# Tuning a minibinder against a MaoC-like domain

The target, a MaoC-like domain-containing protein from Chloroflexota: MQKTIGEIYTSNSIIIEQTQINKYAEASGDDNPIHLDQDFAQKSNFGGIVAHGMLVLAQISELLTSIFGINWINNGYLDVRFRRPVFVKDSIQSIIEITSIESINDKNEINCKVSCVKNNDESVIVGTAKIYMIYKESKDD

The starting binder, 66 residues long: MTKKEKLYKGFYRMIQKDYVLYYRKKYGDKKSDEEIKQMALDEMKEDYGDDWPEKFKEKFKDNFDI

In silico complex, binder last:
């Protein structure tokens, strides 16, 4: 797929529901009560149940997969920071912008700015991704 | 589980879902969901093998303070 510098990709917005959090907790084994127990979470400094950071990061990873396919999965790298918690009923949307494309040997190195925002405004994840795209020289072989 | 083990299990699961997403888009009209999930598992095992923790360390840069 041909990519150009300045292209911006966005995911659909999704609403974080307790059911998604419960499923992630079961699958991952991360059953911290801040994610699962309403009374515990309400009394915490957060004031409510928060989604696992990895559950939120998965939206960026899915968007990268949709753009770069197997090359993101096998040849992609993330350098991100979590900025804010995501609460039950927050909406999240991921945004990816291509910032550079360099030809290195027989690969393209693609750098992206990546972010996840909640409720159409606040950043919850910010950072960069780097993807090495395998460069095919010919289709006739 | 330690915090690091939980983090790496989380990475593994996230990438596993990405393989499923990729193959579902590619073959969803030709293969059953069970076949697609098995393809994803096989491909992940081929690509990451037994050294997946070291590969994830590089991929995700230890940015999660564990």
């Amino acid at each position: 797929m041909q990519k150009t510098i300045g292209e911006i990709y966005t995911s659909n917005s999704i609403i974080i529901e307790q059911t998604q959090i419960n499923k992630y907790a079961e699958a991952s084994g991360d059953d911290n009560p801040i994610h699962l127990d309403q009374d515990f979470a309400q009394k915490s400094n957060f004031g409510g149940i928060v989604a696992h950071g990895m559950l939120v990061l998965a939206q960026i990873s899915e968007l990268l997969t949709s753009i770069f396919g197997i090359n993101w999965i096998n040849n992609g790298y993330l350098d991100v920071r979590f900025r804010r918690p995501v609460f039950v009923k927050d909406s999240i949307q991921s945004i990816i912008e291509i910032t550079s494309i360099e030809s290195i040997n027989d690969k393209n190195e693609i750098n992206c700015k990546v972010s996840c925002v909640k409720n159409n405004d606040e950043s919850v994840i910010v950072g960069t991704a780097k993807i090495y795209m395998i460069y095919k020289e010919s289709k006739d072989d | 589980m330690t915090k690091k083990e939980k983090l790496y299990k989380g990475f593994y699961r996230m990438i596993q879902k990405d393989y499923v997403l990729y193959y579902r888009k590619k073959y969803g009209d030709k293969k059953s969901d069970e076949e697609i999930k098995q393809m994803a598992l096989d491909e992940m095992k081929e690509d990451y093998g037994d050294d997946w923790p070291e590969k994830f360390k590089e991929k995700f840069k230890d940015n999660f303070d564990i």

The site on the target spans helical residues, including M54, S61, E62, I73 and N74, nearby loops, and a strand running from G76 to F82. The binder presents three helices and a strand of its own.

Every structure here is computed, as is every verdict on whether binding rises, falls or holds. Each mutant is built on the incumbent, the best design so far, and compared with it. All mutations are in the binder.

## Mutant 1

Problem: What do M1->N, D18->K and E58->M do to the starting design?

Solution: The mutant ranks far worse, and the model cannot place it reliably. In the incumbent, M1 touches target G29 and E58 touches target Y77. D18, on the first helix, hydrogen-bonds to target S61 and W72. Lysine is longer and cannot accept hydrogen bonds, so it may fit badly there, though the other mutations could share the blame.

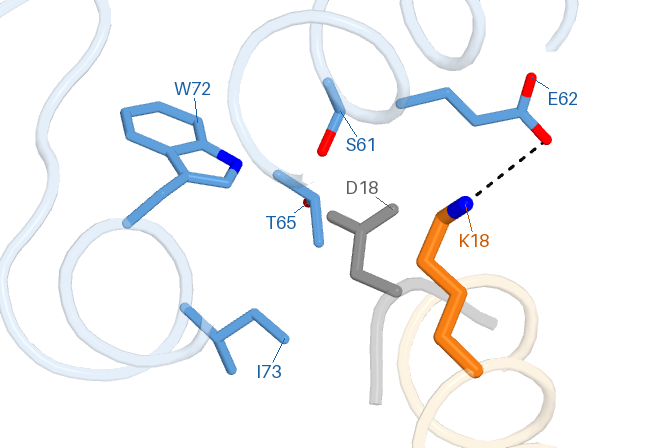
D18->K beside target S61, E62, T65, W72 and I73, with the old side chain gray, the new one orange and target residues blue. Throughout, dashed lines are the polar contacts of just the one model drawn; the text goes by what most predictions agree on, which may be fewer bonds.

## Mutant 2

Problem: How does the binder take G10->F with F64->M?

Solution: By the model, it is much less likely to bind, with no dependable pose. G10 on the first helix lies close to target Y24 and M54, where a ring may lack room. On the binder's strand, methionine replaces a ring that rested against target L57, V80 and F82.

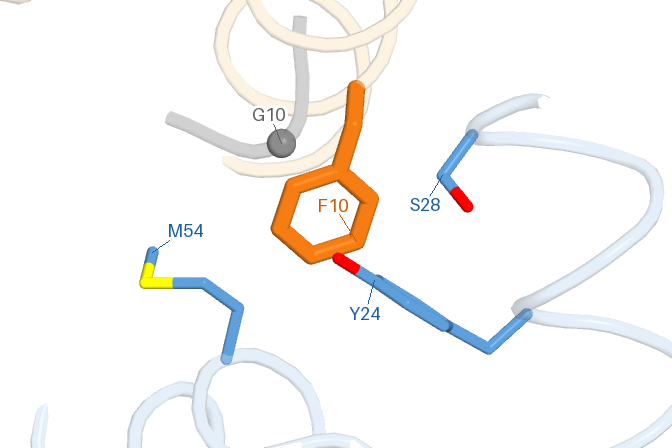
G10->F near target Y24, S28 and M54.

## Mutant 3

Problem: What follows from K59->R, F60->Y and F64->P?

Solution: The trio is predicted to be very harmful, leaving the pose uncertain. K59 hydrogen-bonds to the target backbone at W72, I73 and G76, an arrangement arginine's broader tip may not reproduce. F60, against target L78, gains a polar hydroxyl, while proline at 64 is a poor fit for most strands.

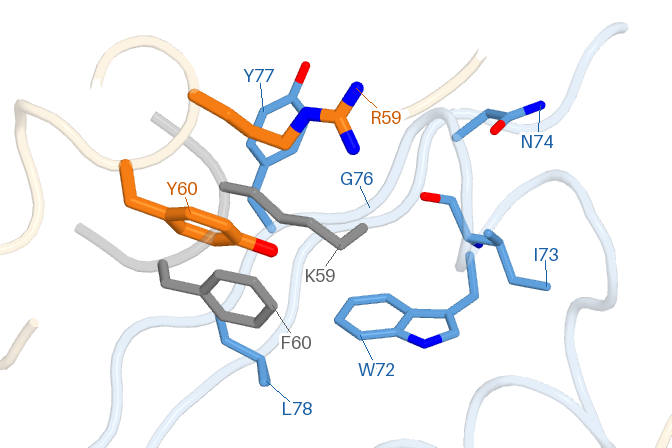
K59->R and F60->Y, overlaid on the incumbent's pose, with target W72, I73, N74, G76, Y77 and L78.

## Mutant 4

Problem: What happens with I15->V and Y19->I on the first helix?

Solution: The ranking falls sharply, and no trustworthy complex emerges. I15 only grazes the target, but Y19 lies against target I70 and I73 and hydrogen-bonds to N74. Isoleucine keeps the greasiness without the reach or hydroxyl, making it the likelier culprit.

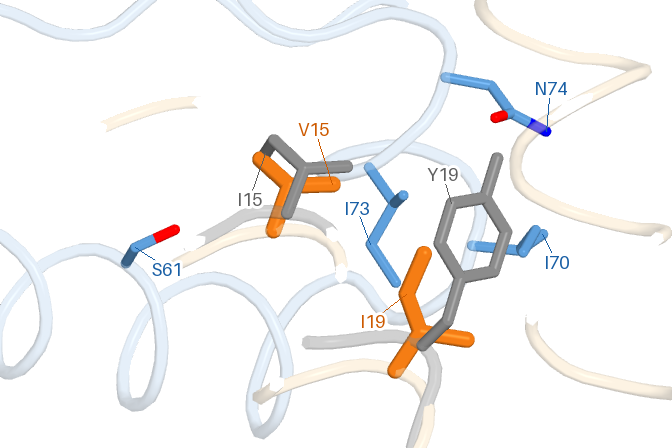
Y19->I and I15->V, overlaid on the incumbent's pose, with target S61, I70, I73 and N74.

## Mutant 5

Problem: How do R13->Q, I15->T, Y48->D and N63->Y fare together?

Solution: They rank far worse, without a settled pose. Previously R13 touched target A27, N63 hydrogen-bonded to target D79, and Y48 on the second helix bonded to the backbone of target I73. Aspartate at 48 puts a charge where a ring sat, which could be costly, but the four effects cannot be separated.

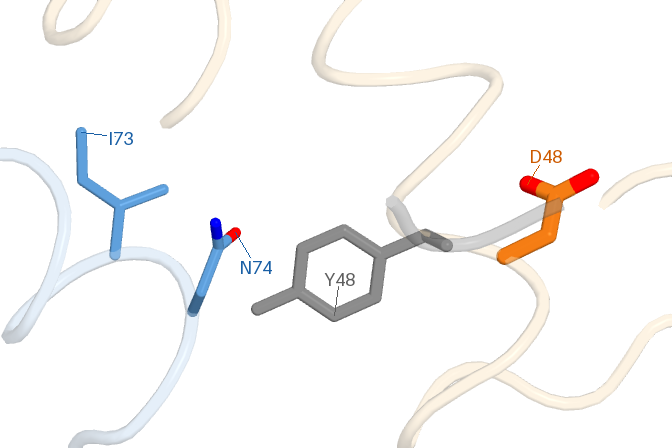
Y48->D, overlaid on the incumbent's pose, with target I73 and N74.

## Mutant 6

Problem: What is the effect of K25->T and F60->L?

Solution: The model finds binding much less likely and offers no convincing placement. K25 merely brushes target S66, although threonine could weaken the first helix. Leucine at 60 may cover target L78 less well than the flat ring does.

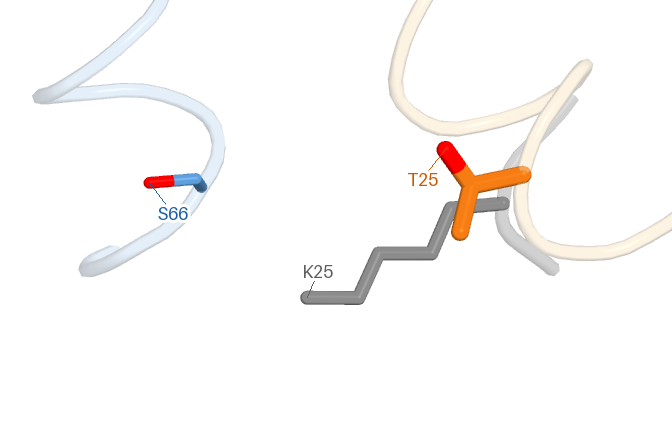
K25->T, overlaid on the incumbent's pose, with target S66.

## Mutant 7

Problem: Where do K9->H, Y19->N and D47->Y leave the design?

Solution: It ranks far below the incumbent, its pose unresolved. K9 rested on target S28, while both Y19 and D47 hydrogen-bonded to target N74. Changing both may strip N74 of its partners, and asparagine cannot cover target I70 and I73 as tyrosine does.

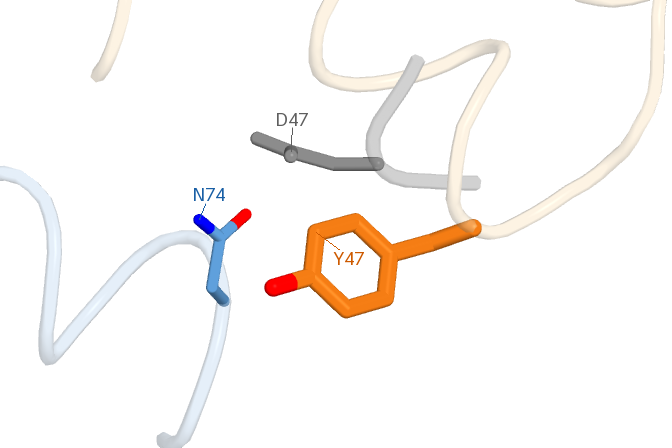
D47->Y, overlaid on the incumbent's pose, with target N74.

## Mutant 8

Problem: What comes of M1->G, L7->M and Y19->P?

Solution: These are predicted to be very harmful, and the binder's position is again unclear. M1 and L7 met target G29 and M54 respectively. Proline is the main suspect, since it removes the Y19 ring and tends to break a helix.

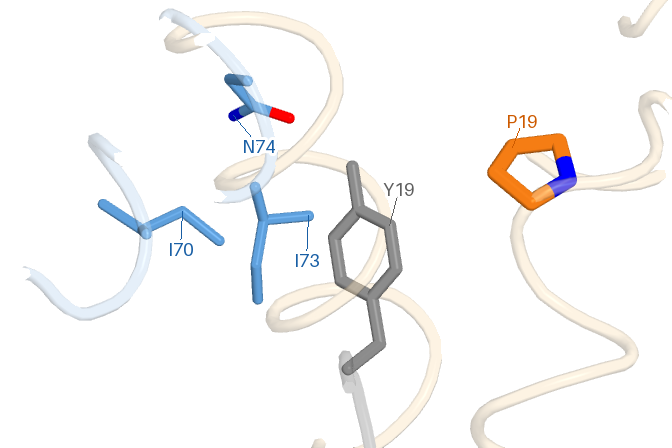
Y19->P, overlaid on the incumbent's pose, with target I70, I73 and N74.

## Mutant 9

Problem: How does the model judge K9->R, D18->A, D47->H and Y48->F?

Solution: This mutant ranks better and becomes the incumbent. A18 gives up aspartate's hydrogen bonds and simply nestles against target I73. H47 stays on target N74, bonding to its backbone. F48 loses the bond to target I73, and R9 only skims target S28. Alanine suits a helix and avoids burying a charge, which might help, but the contacts alone do not explain the gain.

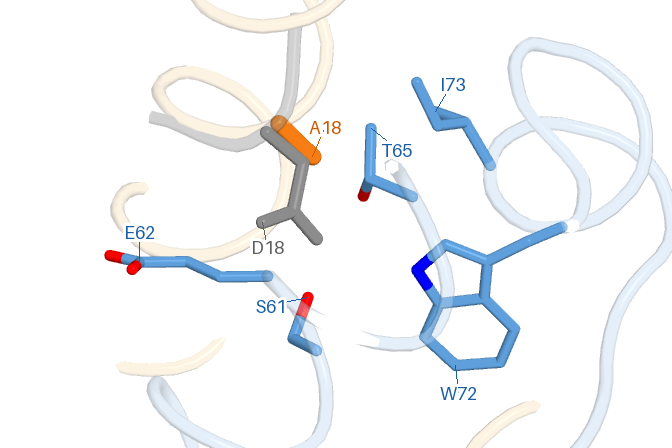
D18->A among target S61, E62, T65, W72 and I73.

## Mutant 10

Problem: What do R13->L and P53->K change?

Solution: The pair is predicted to be helpful, and both are carried forward. L13 touches target A27 and S28 just as arginine did, perhaps suiting those small residues better without a charge. Position 53 has no lasting target contact either way, but removing proline may steady the third helix. Elsewhere, binder R9 settles onto target S28, while binder N63 loses its bond to target D79.

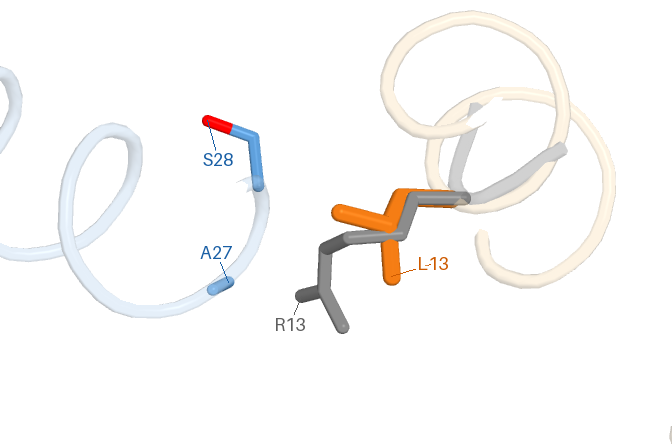
R13->L against target A27 and S28.

## Mutant 11

Problem: Do K31->Y, E46->K and N63->S make a difference?

Solution: They are predicted to be harmless, ranking about level, so the incumbent stays. Positions 31 and 46 remain off the interface. S63 keeps asparagine's hydrogen bond to the backbone of target V80 and adds one to L78. Binder L7 and M14 lose touch with target M54, possibly offsetting that gain.

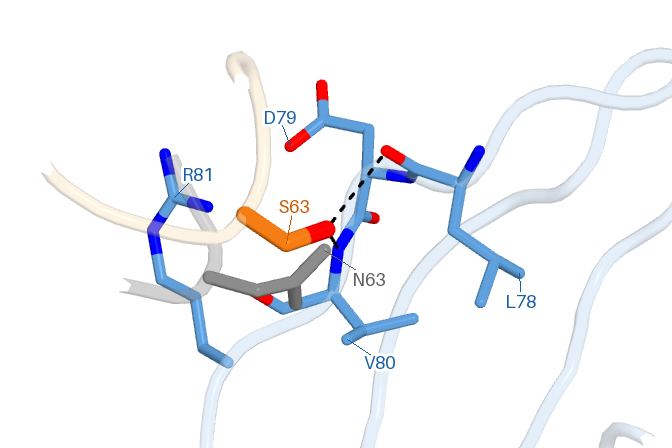
N63->S along target L78, D79, V80 and R81.

## Mutant 12

Problem: What happens with I15->F and E43->D?

Solution: The mutant ranks worse. F15 presses on target W72 and I73, where isoleucine only grazed I73, and D43 loses a faint contact with target N74. Meanwhile binder M14 leaves target M54, and binder Y19 fits less closely against target N74. The added bulk may unseat the first helix.

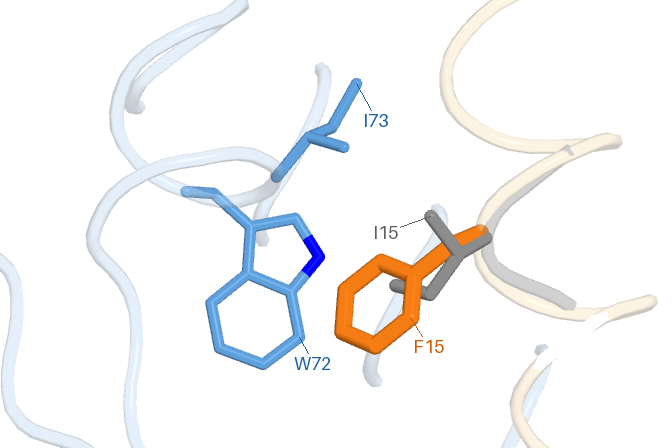
I15->F beside target W72 and I73.

## Mutant 13

Problem: How does the first helix respond to A18->W and Y19->A?

Solution: Binding becomes far less likely by the model, which finds no reliable pose. Tryptophan probably crowds the space alanine occupied beside target I73. Alanine at 19, in turn, cannot replace the ring on target I70 and I73 or its hydrogen bond to N74.

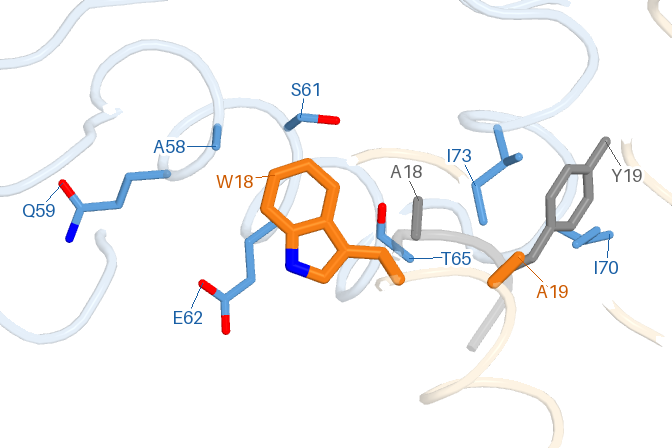
A18->W and Y19->A with target A58, Q59, S61, E62, T65, I70 and I73.

## Mutant 14

Problem: What is the verdict on K17->A, H47->Q and D62->K?

Solution: The set is predicted to be harmful, and the pose shifts. A17 forfeits lysine's salt bridge with target E62. Q47 hardly reaches target N74, losing histidine's backbone bond, and K62 adds only a glancing contact with target Y77. Those polar losses plausibly explain the drop.

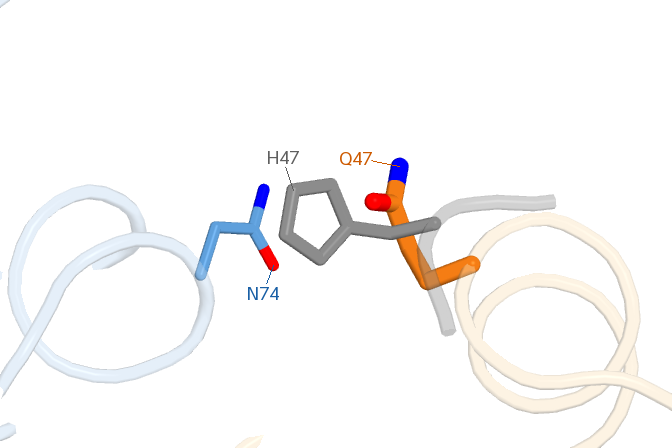
H47->Q next to target N74.

## Mutant 15

Problem: How do I15->T, Y23->F and D62->T compare with the incumbent?

Solution: By the model, this mutant is more likely to bind, and it takes over. T15 still just grazes target I73, and position 23 stays clear of the target. T62 meets target F82, where aspartate had no stable contact. Threonine favors strands, so it may firm up this segment. Binder K6 also gains a salt bridge to target D30, and binder Y22 a hydrogen bond to target E137. Evidently I15->T, also present in mutant 5, can be tolerated.

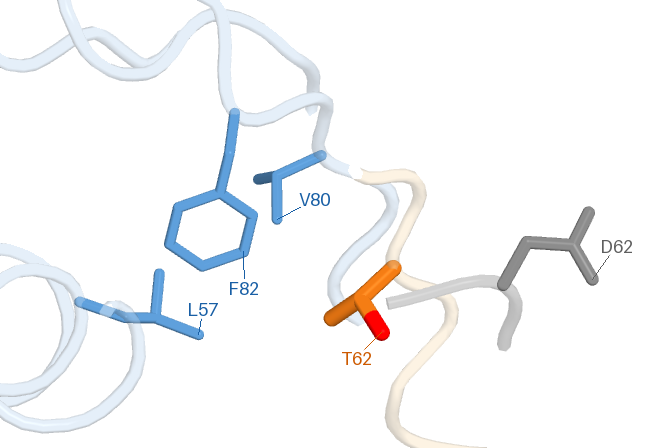
D62->T near target L57, V80 and F82.

## Mutant 16

Problem: What do A18->D and H47->K do at this stage?

Solution: The ranking is essentially unchanged, and the incumbent remains. D18 regains its hydrogen bond to target S61. K47 stays against target N74 but bonds to N75 instead, while binder K17 loses its salt bridge to target E62. Aspartate seems acceptable at 18, which cautions against crediting alanine alone for mutant 9.

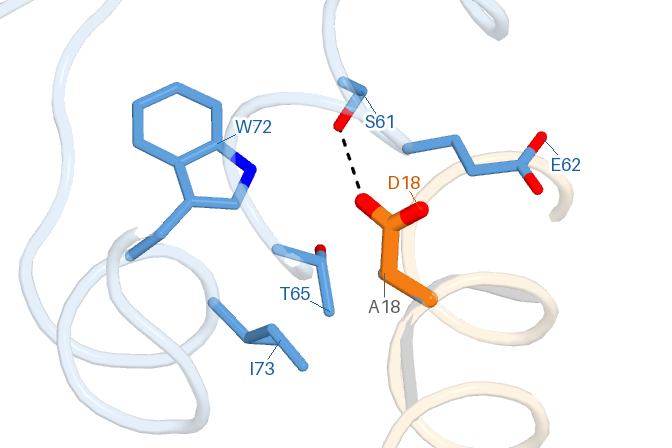
A18->D among target S61, E62, T65, W72 and I73.

## Mutant 17

Problem: How does the design fare with R9->I, L13->R and A18->R?

Solution: It ranks far worse. I9 loses arginine's contact with target S28 and its bond to the backbone of A27, though R13 picks up that bond. R18 extends from target I73 to S61 and E62, while the salt bridges from binder K6 and K17 disappear. As with lysine and tryptophan, a large residue at 18 may simply not fit.

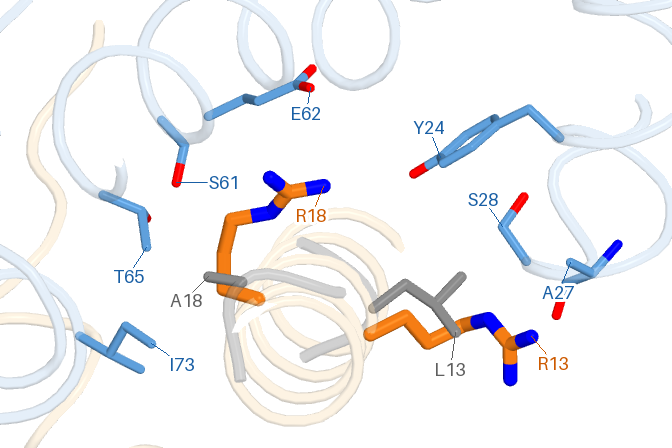
A18->R and L13->R with target Y24, A27, S28, S61, E62, T65 and I73.

## Mutant 18

Problem: What results from R9->F, L21->Q and Y27->M?

Solution: The model rates them harmless but no improvement, so they are not kept. F9 stays on target S28 without the bond to A27. Q21 preserves leucine's contacts with target E62 and T65 and bonds to the E62 backbone, while binder position 27 stays off the interface. Binder K17 loses its salt bridge and binder Y22 its bond to target E137, so gains and losses may cancel.

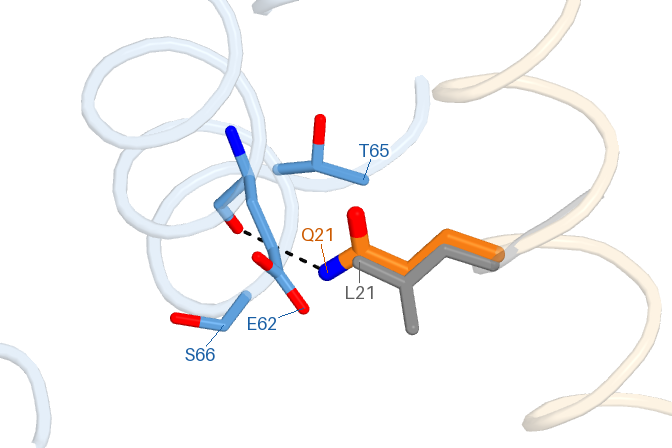
L21->Q beside target E62, T65 and S66.

## The final design

The best design is mutant 15: MTKKEKLYRGFYLMTQKAYVLYFRKKYGDKKSDEEIKQMALDEMKEHFGDDWKEKFKEKFKTNFDI

It carries K9->R, R13->L, I15->T, D18->A, Y23->F, D47->H, Y48->F, P53->K and D62->T. It ranks far better than the start, with a confidently predicted interface.

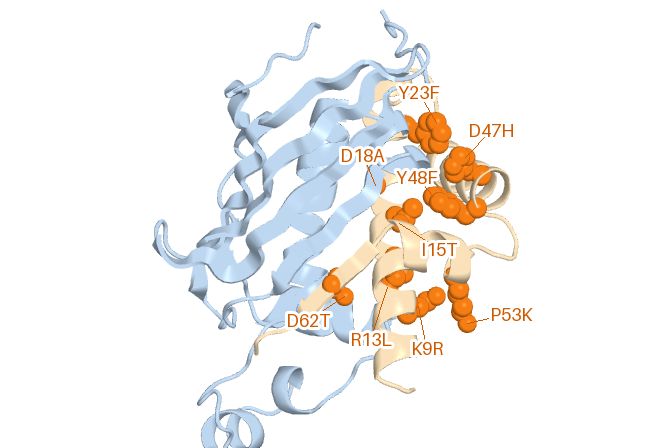
The whole final complex, with the target pale blue, the binder pale orange and side chains that differ from the start as orange spheres.

## What this target wants

The predictions favor a helix with a nonpolar face: binder L7, F11 and M14 around target M54, L13 on target A27 and S28, and tyrosines at 19 and 22 over target I70 and I73. Binder positions 15 and 18 seem to need modest side chains, such as threonine at 15 and alanine or aspartate at 18. Around this face, binder K6 and K17 complement target D30 and E62, and binder 47 suits a hydrogen-bonding residue that reaches target N74 or N75.

They also favor a strand paired with the target's. Binder K59, K61, N63 and D65 make backbone bonds along target L78, V80 and F82, with K59 also bonding to the target backbone around I73. Binder F60 covers target W72 and L78, while binder T62 and F64 meet target F82.

The modelled results argue against bulk at binder positions 10, 15 and 18, proline within the contacting helix or strand, and replacing Y19, K59, F60 or F64. Since mutations always came in groups, each of these preferences is an inference.